# Editing a nanobody against a ribonuclease P protein

The target is the ribonuclease P protein component from Katanobacteria.

Target sequence: MLIKKHRLTTRYEYGKVRRDGTHIPSRFFHLYYLKRYDPTEDTKVGIVVSNKFSKSAPERNHLKRIFREIIRTNFGKIKSGYWIVVHPKFNAKEAKYEKINLDFLKILQKSPFAQEL

Starting nanobody, numbered sequentially like the target: QVQLVESGGGLVQAGDSLTLSCAASGRISDGYYIGWFRQHPGKEREFVASIRWGYDVTYYADSVKGRFTISRDDVKNMVYLQMNSLKPEDTAVYYCAAMYAGRKLLKPESYQYWGQGTQVTVSS

Backbone model:
């Protein structure tokens, strides 16, 4: 699980990313990101699974755990200075962890928020 | 705000192992990469390895991959470079360096904080 300083927590933060951010769709999720003005500020990530996606709280929580783990294990490859929101797609419910993780890595490679060499 | 002190350098023979240590102090957080560069005589500093503080994310130069391992101890605020199968070509001054994430990882210019360096000499 990401530590508190790396979590998007407020309606304002989520709203700002959705309104002003850039959308990257992928096979198992939608990703929105917004570059912060100061690139040294902490990157924050939020994962959104709505009741429209699934009315089952255990199912929503399971998906959140999967995506939290994917973000946690790859966080060291992500630059400082971003707000990121991830929306799992319906087909993520039946996908294996490794396939979702590979999908995330492909998006990371295409993104401006991947740590550069 | 970050101070780095290397130790563990010395003279060894080809094929030997050696561990370098970097003691970090000040405001170390998971927004930093801490890594190692080395400088051969008359050459510019070159990237060796780095690790993201608080994560198991590492990068290695091709010339050391498989022989060197970078690791960290968050409790002791230490970063280690385990160097195995040393070659005469590894002879250099080794520097510990730190940068915040988002700068280019392989570039010495990206690193804001540097240690004093420790000499490693590998004889044939």
């Amino acid at each position: 699980m990401l530590i508190k300083k790396h979590r998007l927590t407020t309606r304002y933060e989520y709203g700002k990313v959705r309104r002003d951010g850039t959308h990257i769709p992928s096979r198992f999720f939608h990703l929105y990101y917004l570059k912060r003005y100061d690139p040294t500020e902490d990157t924050k990530v939020g994962i959104v699974v709505s009741n429209k996606f699934s009315k089952s709280a255990p199912e929503r929580n399971h998906l959140k755990r999967i995506f939290r783990e994917i973000i946690r294990t790859n966080f060291g490859k992500i630059k400082s200075g971003y707000w990121i929101v991830v929306h799992p797609k319906f087909n993520a419910k039946e996908a294996k962890y490794e396939k979702i993780n590979l999908d995330f890595l492909k998006i990371l490679q295409k993104s401006p928020f991947a740590q550069e060499l | 705000q970050v101070q780095l002190v290397e130790s563990g350098g010395g003279l060894v023979q080809a094929g030997d192992s050696l561990t370098l240590s970097c003691a970090a102090s000040g405001r170390i957080s998971d927004g930093y990469y801490i890594g190692w560069f080395r400088q051969h005589p008359g050459k510019e500093r070159e990237f060796v390895a780095s690790i993201r503080w608080g994560y198991d994310v590492t990068y290695y130069a091709d010339s050391v991959k498989g022989r060197f391992t970078i690791s960290r101890d968050d409790v002791k605020n230490m970063v280690y470079l385990q160097m195995n199968s040393l070659k005469p070509e590894d002879t250099a001054v080794y520097y510990c360096a730190a940068m915040y994430a988002g700068r280019k990882l392989l570039k010495p210019e990206s690193y804001q904080y540097w240690g004093q360096g420790t000499q490693v000499t590998v004889s044939s």

All structures and binding effects here are predicted by computer rather than measured in a laboratory.

## 1. D30L/V57Y/G102Y

Is D30L/V57Y/G102Y affinity-enhancing, affinity-reducing or affinity-neutral?

Result: Predicted to be roughly neutral, so the start remains the running best.

In CDR1, D30 has a salt bridge to target K5 and a hydrogen bond to H6, whereas leucine only packs against I3 and K5. In CDR2, Y57 adds a hydrogen bond to the target's R72 backbone, and in CDR3, Y102 reaches target P39 and T40. Gains and losses may cancel.

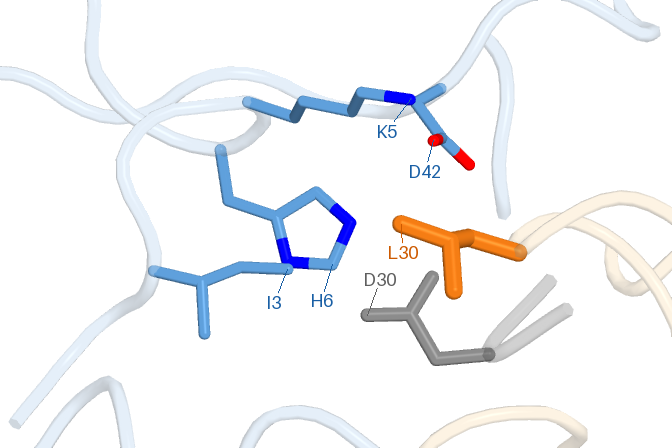
D30L near target I3, K5, H6 and D42, with the old side chain gray, the new one orange and target residues blue. These views use one predicted model apiece and draw its polar contacts as dashes; the text goes by what most predictions agree on, which may be fewer bonds.

## 2. S29I/Y33M/R52K

After S29I/Y33M/R52K, does binding go down?

Result: Yes, predicted binding drops sharply.

The variant cannot be placed reliably on the target, so its contacts are unknown. Beforehand, S29 only grazes target K5, but Y33 hydrogen-bonds to the target's G76 backbone, and R52 in CDR2 to both G76 and I78. Methionine lacks the hydroxyl, and lysine may bridge two backbone groups less well than arginine.

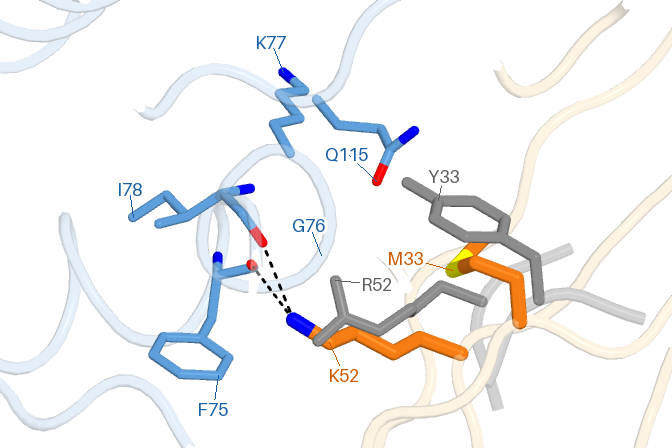
R52K and Y33M beside target G76, I78 and Q115.

## 3. R52M/Y55F

What happens to affinity when R52M/Y55F is introduced?

Result: Predicted affinity falls steeply.

Again, no dependable binding arrangement emerges. Phenylalanine keeps the ring that Y55 rests on target F75 and G76, but methionine cannot donate R52's hydrogen bonds. Both variants that replace R52 fare this way, which suggests it is an anchor, though neither changes it alone.

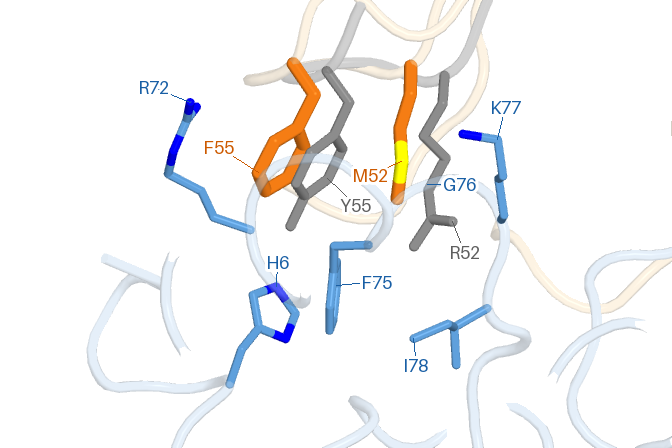
Y55F and R52M near target F75, G76 and I78.

## 4. G31D/Y100F/G102N

Is G31D/Y100F/G102N expected to keep, gain or lose binding?

Result: Likely to gain binding. It becomes the running best.

Glycine 31 hardly meets the target, whereas aspartate forms a salt bridge with target K5, despite the nearby negative D42. In CDR3, F100 keeps the contact with target T40 and adds S80. N102 trades glycine's backbone bond to target Q115 for a hydrogen bond to the P39 backbone, while binder A101 pairs backbones with target S80. Any of the three edits may contribute.

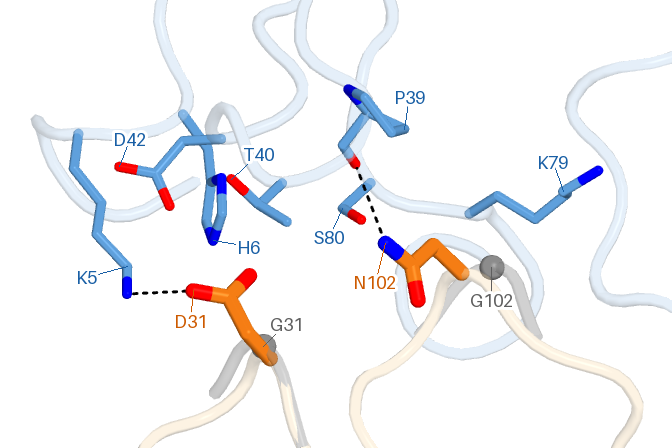
G102N and G31D among target K5, P39, D42 and S80.

## 5. D31R/M99L/N102G

Does D31R/M99L/N102G compromise binding relative to the running best?

Result: Yes, predicted binding is weaker.

R31 swaps the salt bridge with target K5 for one with D42 and bonds to the T40 backbone. Position 99 only skims target Q115 either way. G102 returns to Q115, giving up target P39, and the binder's A101 loses its backbone pairing with S80. Those CDR3 losses may outweigh arginine's new bonds.

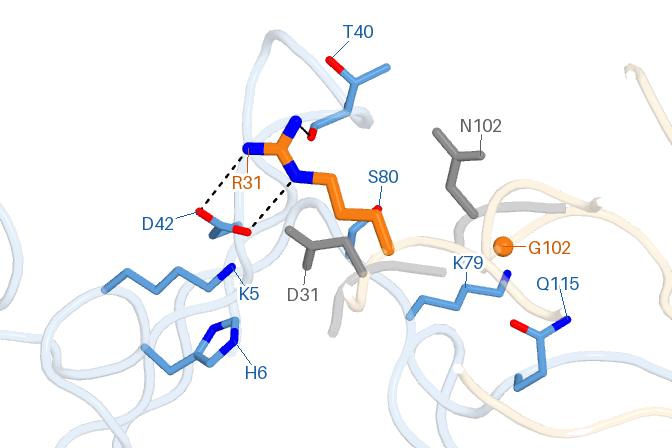
D31R and N102G near target K5, T40, D42 and Q115.

## 6. Y33F/L106M

Does Y33F/L106M hold the target more tightly?

Result: Seemingly yes; its predicted grip tightens, and both edits join the running best.

F33 still lies against target Q115 but gives up tyrosine's hydrogen bond to the G76 backbone, which therefore appears dispensable. In CDR3, methionine sits against target L117 as leucine did, a natural hydrophobic match. These contacts do not explain the gain.

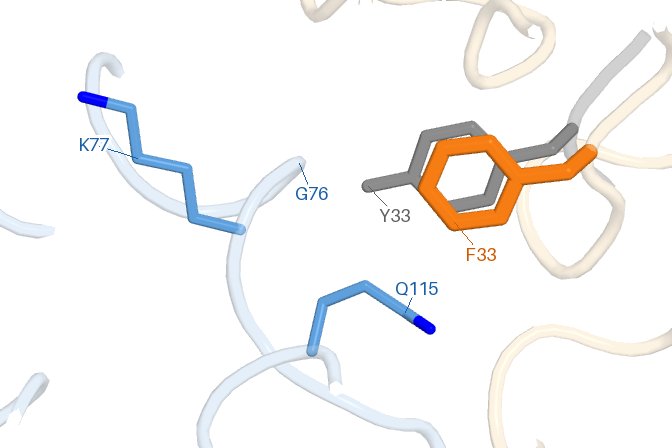
Y33F beside target G76, K77 and Q115.

## 7. D30T/F33L

Would you class D30T/F33L as enhancing, reducing or neutral for affinity?

Result: Affinity-reducing, by prediction.

T30 touches target I3 in place of aspartate's salt bridge to K5 and hydrogen bond to H6. L33 scarcely reaches target Q115, which the larger ring covered. CDR1 thus seems to loosen at two points, even as binder K104 picks up target L117.

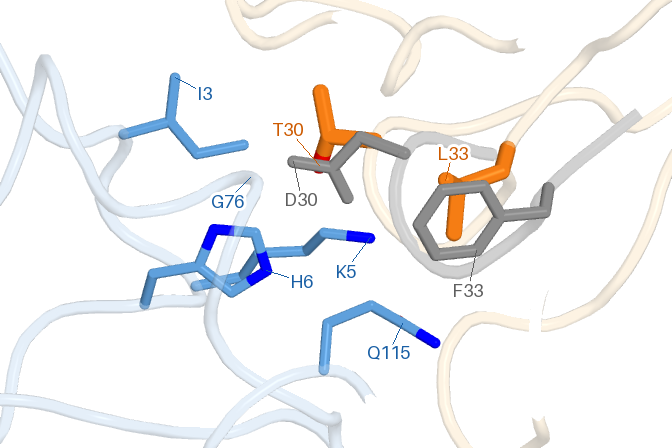
D30T and F33L near target I3, K5, H6 and Q115.

## 8. N102G/L105V

With N102G/L105V, does binding decline?

Result: Yes, the predicted decline is large.

V105 keeps leucine's backbone bond to target E116 and its packing on L117. G102 again loses target P39, and binder D31 and A101 both lose hydrogen bonds to target S80. The asparagine may help seat CDR3, although valine's shorter, branched side chain could also carry a cost.

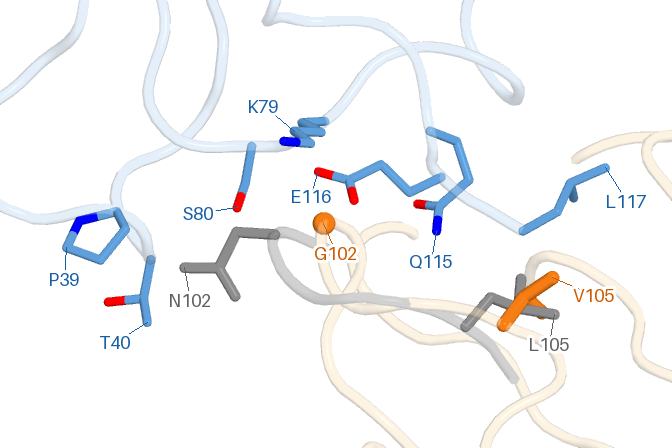
L105V and N102G with target P39, S80, E116 and L117.

## 9. D31Y/Y55A/A101S

How does affinity respond to D31Y/Y55A/A101S?

Result: It falls a long way in the prediction.

Y31 spreads across target H6, D42, T43, F75, K79 and S80 but forfeits the K5 salt bridge. S101 still bonds to the target's S80 backbone, while A55 leaves target F75 and only brushes G76. Broader contact apparently cannot make up for a lost charge pair and the ring at 55.

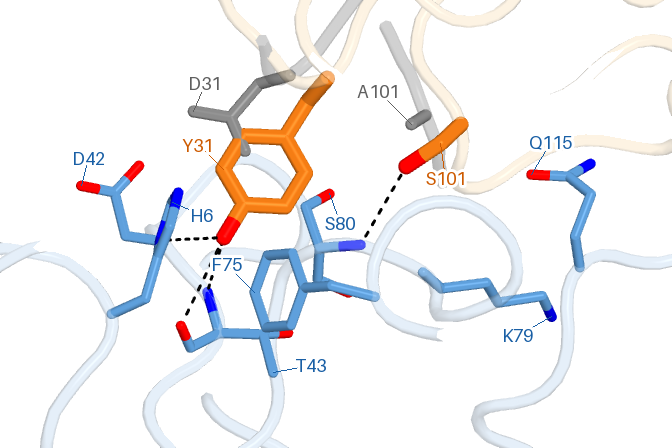
D31Y and A101S near target H6, D42, F75 and S80.

## 10. Y55K/L105Q

Should Y55K/L105Q keep, gain or lose binding?

Result: Likely to lose a great deal.

Lysine has little contact with target F75, where tyrosine offered a flat surface to the helix at F75 and G76. Q105 preserves the backbone bond to target E116 but sets a polar group against hydrophobic L117. Both edits plausibly weaken nonpolar packing.

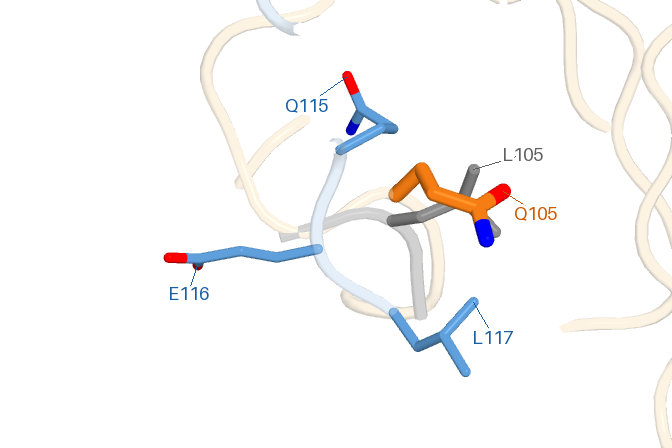
L105Q beside target Q115, E116 and L117.

## 11. D30E/F33N/F100I

Is binding compromised by D30E/F33N/F100I?

Result: Yes, severely, according to the prediction.

E30 keeps the negative charge yet leaves target K5 and H6 for I3, so side-chain length seems to matter. N33 replaces ring packing with a hydrogen bond to target Q115, and I100 retains target T40 but not S80. Losing both aromatic rings may add to the cost.

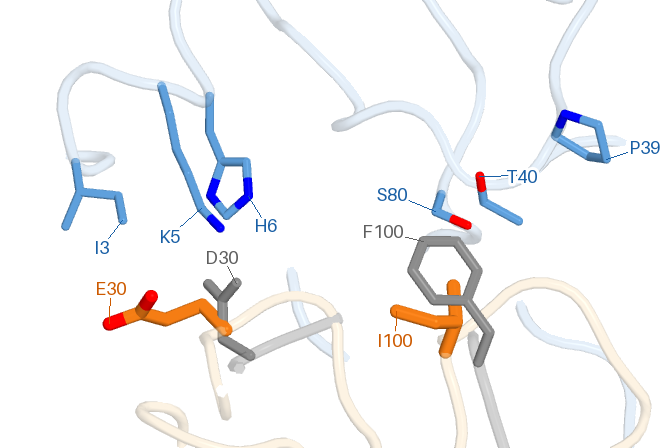
D30E and F100I near target K5, H6, T40 and S80.

## 12. F100G/M106L

Does F100G/M106L grip the target more firmly?

Result: Seemingly not; its modelled grip loosens greatly.

Glycine makes no lasting contact where F100 covered target T40 and S80. CDR1 suffers too, as D30 loses target H6 and D31 its salt bridge to K5. L106 still meets target L117, as in earlier designs, so the missing ring is the likelier cause.

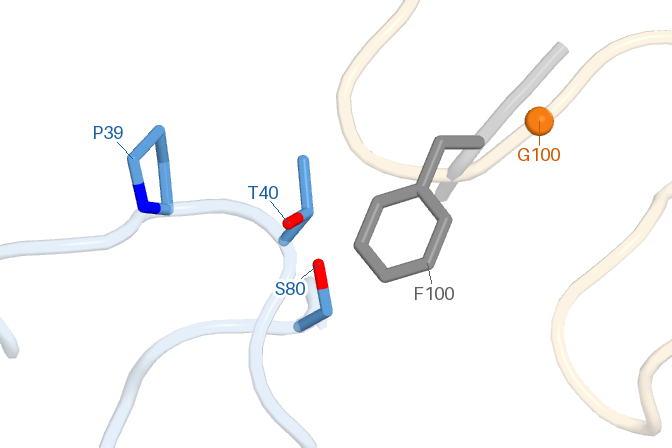
F100G beside target P39, T40 and S80.

## 13. D30G/F33V/Y55W

Which describes D30G/F33V/Y55W: affinity-enhancing, affinity-reducing or affinity-neutral?

Result: Predicted to be strongly affinity-reducing.

W55 keeps target F75 and G76 and extends to L2 and H6. However, G30 gives up the bonds to target K5 and H6, and V33 all but misses Q115. Shrinking these CDR1 side chains could mask any benefit from tryptophan.

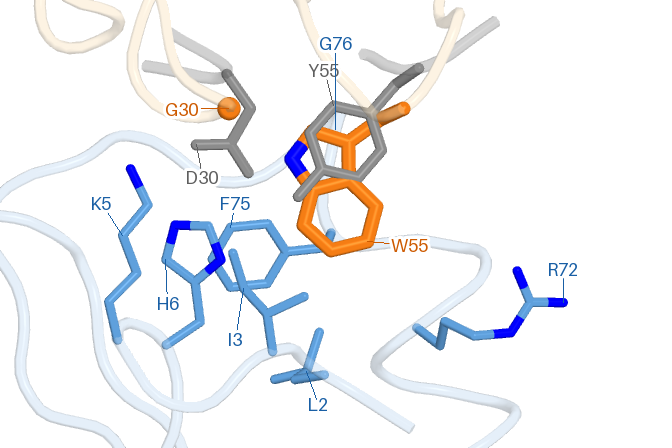
Y55W and D30G near target L2, K5, H6 and F75.

## 14. S29R/D30I/A101Y

Once S29R/D30I/A101Y is made, does binding weaken?

Result: Yes, it is computed to weaken greatly.

R29 forms a salt bridge with target D42 but sits near positive K5, just as I30 removes one of that lysine's acidic partners. Y101 packs along target I78, K79 and S80, yet loses alanine's backbone pairing with S80. Charge repulsion and a shifted CDR3 are both plausible causes.

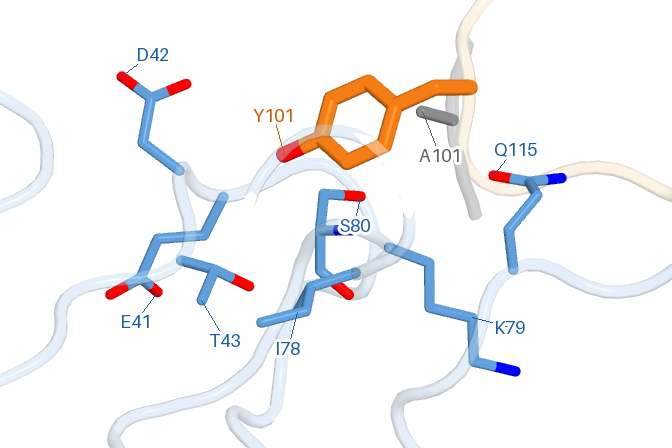
A101Y near target I78, K79, S80 and Q115.

## 15. F100Y/N102G

What does F100Y/N102G do to affinity?

Result: Predicted affinity falls markedly.

Y100 keeps its packing on target T40 and S80 and even adds a hydrogen bond to the T40 backbone. But G102 loses target P39, and binder D31 and A101 lose their bonds to target S80. Every return to glycine 102 breaks the A101 backbone pairing, which points to a supporting role for asparagine.

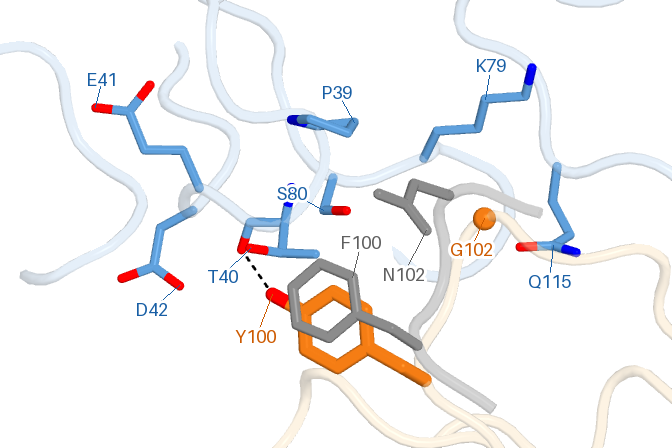
F100Y and N102G among target P39, T40, S80 and Q115.

## The overall best

Variant 6 is the best design, carrying G31D/Y33F/Y100F/G102N/L106M. It is predicted to bind far better than the start, with moderate confidence in the modelled interface.

Final sequence: QVQLVESGGGLVQAGDSLTLSCAASGRISDDYFIGWFRQHPGKEREFVASIRWGYDVTYYADSVKGRFTISRDDVKNMVYLQMNSLKPEDTAVYYCAAMFANRKLMKPESYQYWGQGTQVTVSS

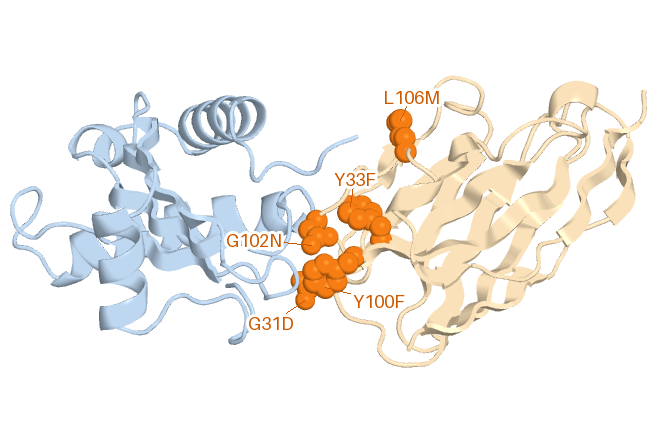
The final complex, with the target pale blue, the binder pale orange and side chains that differ from the start as orange spheres.

## What this target wants

The predictions favor short acidic side chains at binder positions 30 and 31, facing target K5, H6 and S80. In CDR2, they favor R52 bonding to the target's G76 and I78 backbone, with an aromatic ring at 55 against F75. Phenylalanine suits binder position 33, against target Q115, and position 100, against T40 and S80.

In CDR3, the favored pattern is a small A101 paired with target S80, N102 bonded to the P39 backbone, and hydrophobic L105 and M106 against L117.

The predictions argue against replacing R52, shrinking the rings at 33, 55 or 100, restoring glycine at 102, or adding positive charge near target K5. Extra contacts alone do not ensure better predicted binding. Because every variant combines edits, each preference for a single position remains an inference.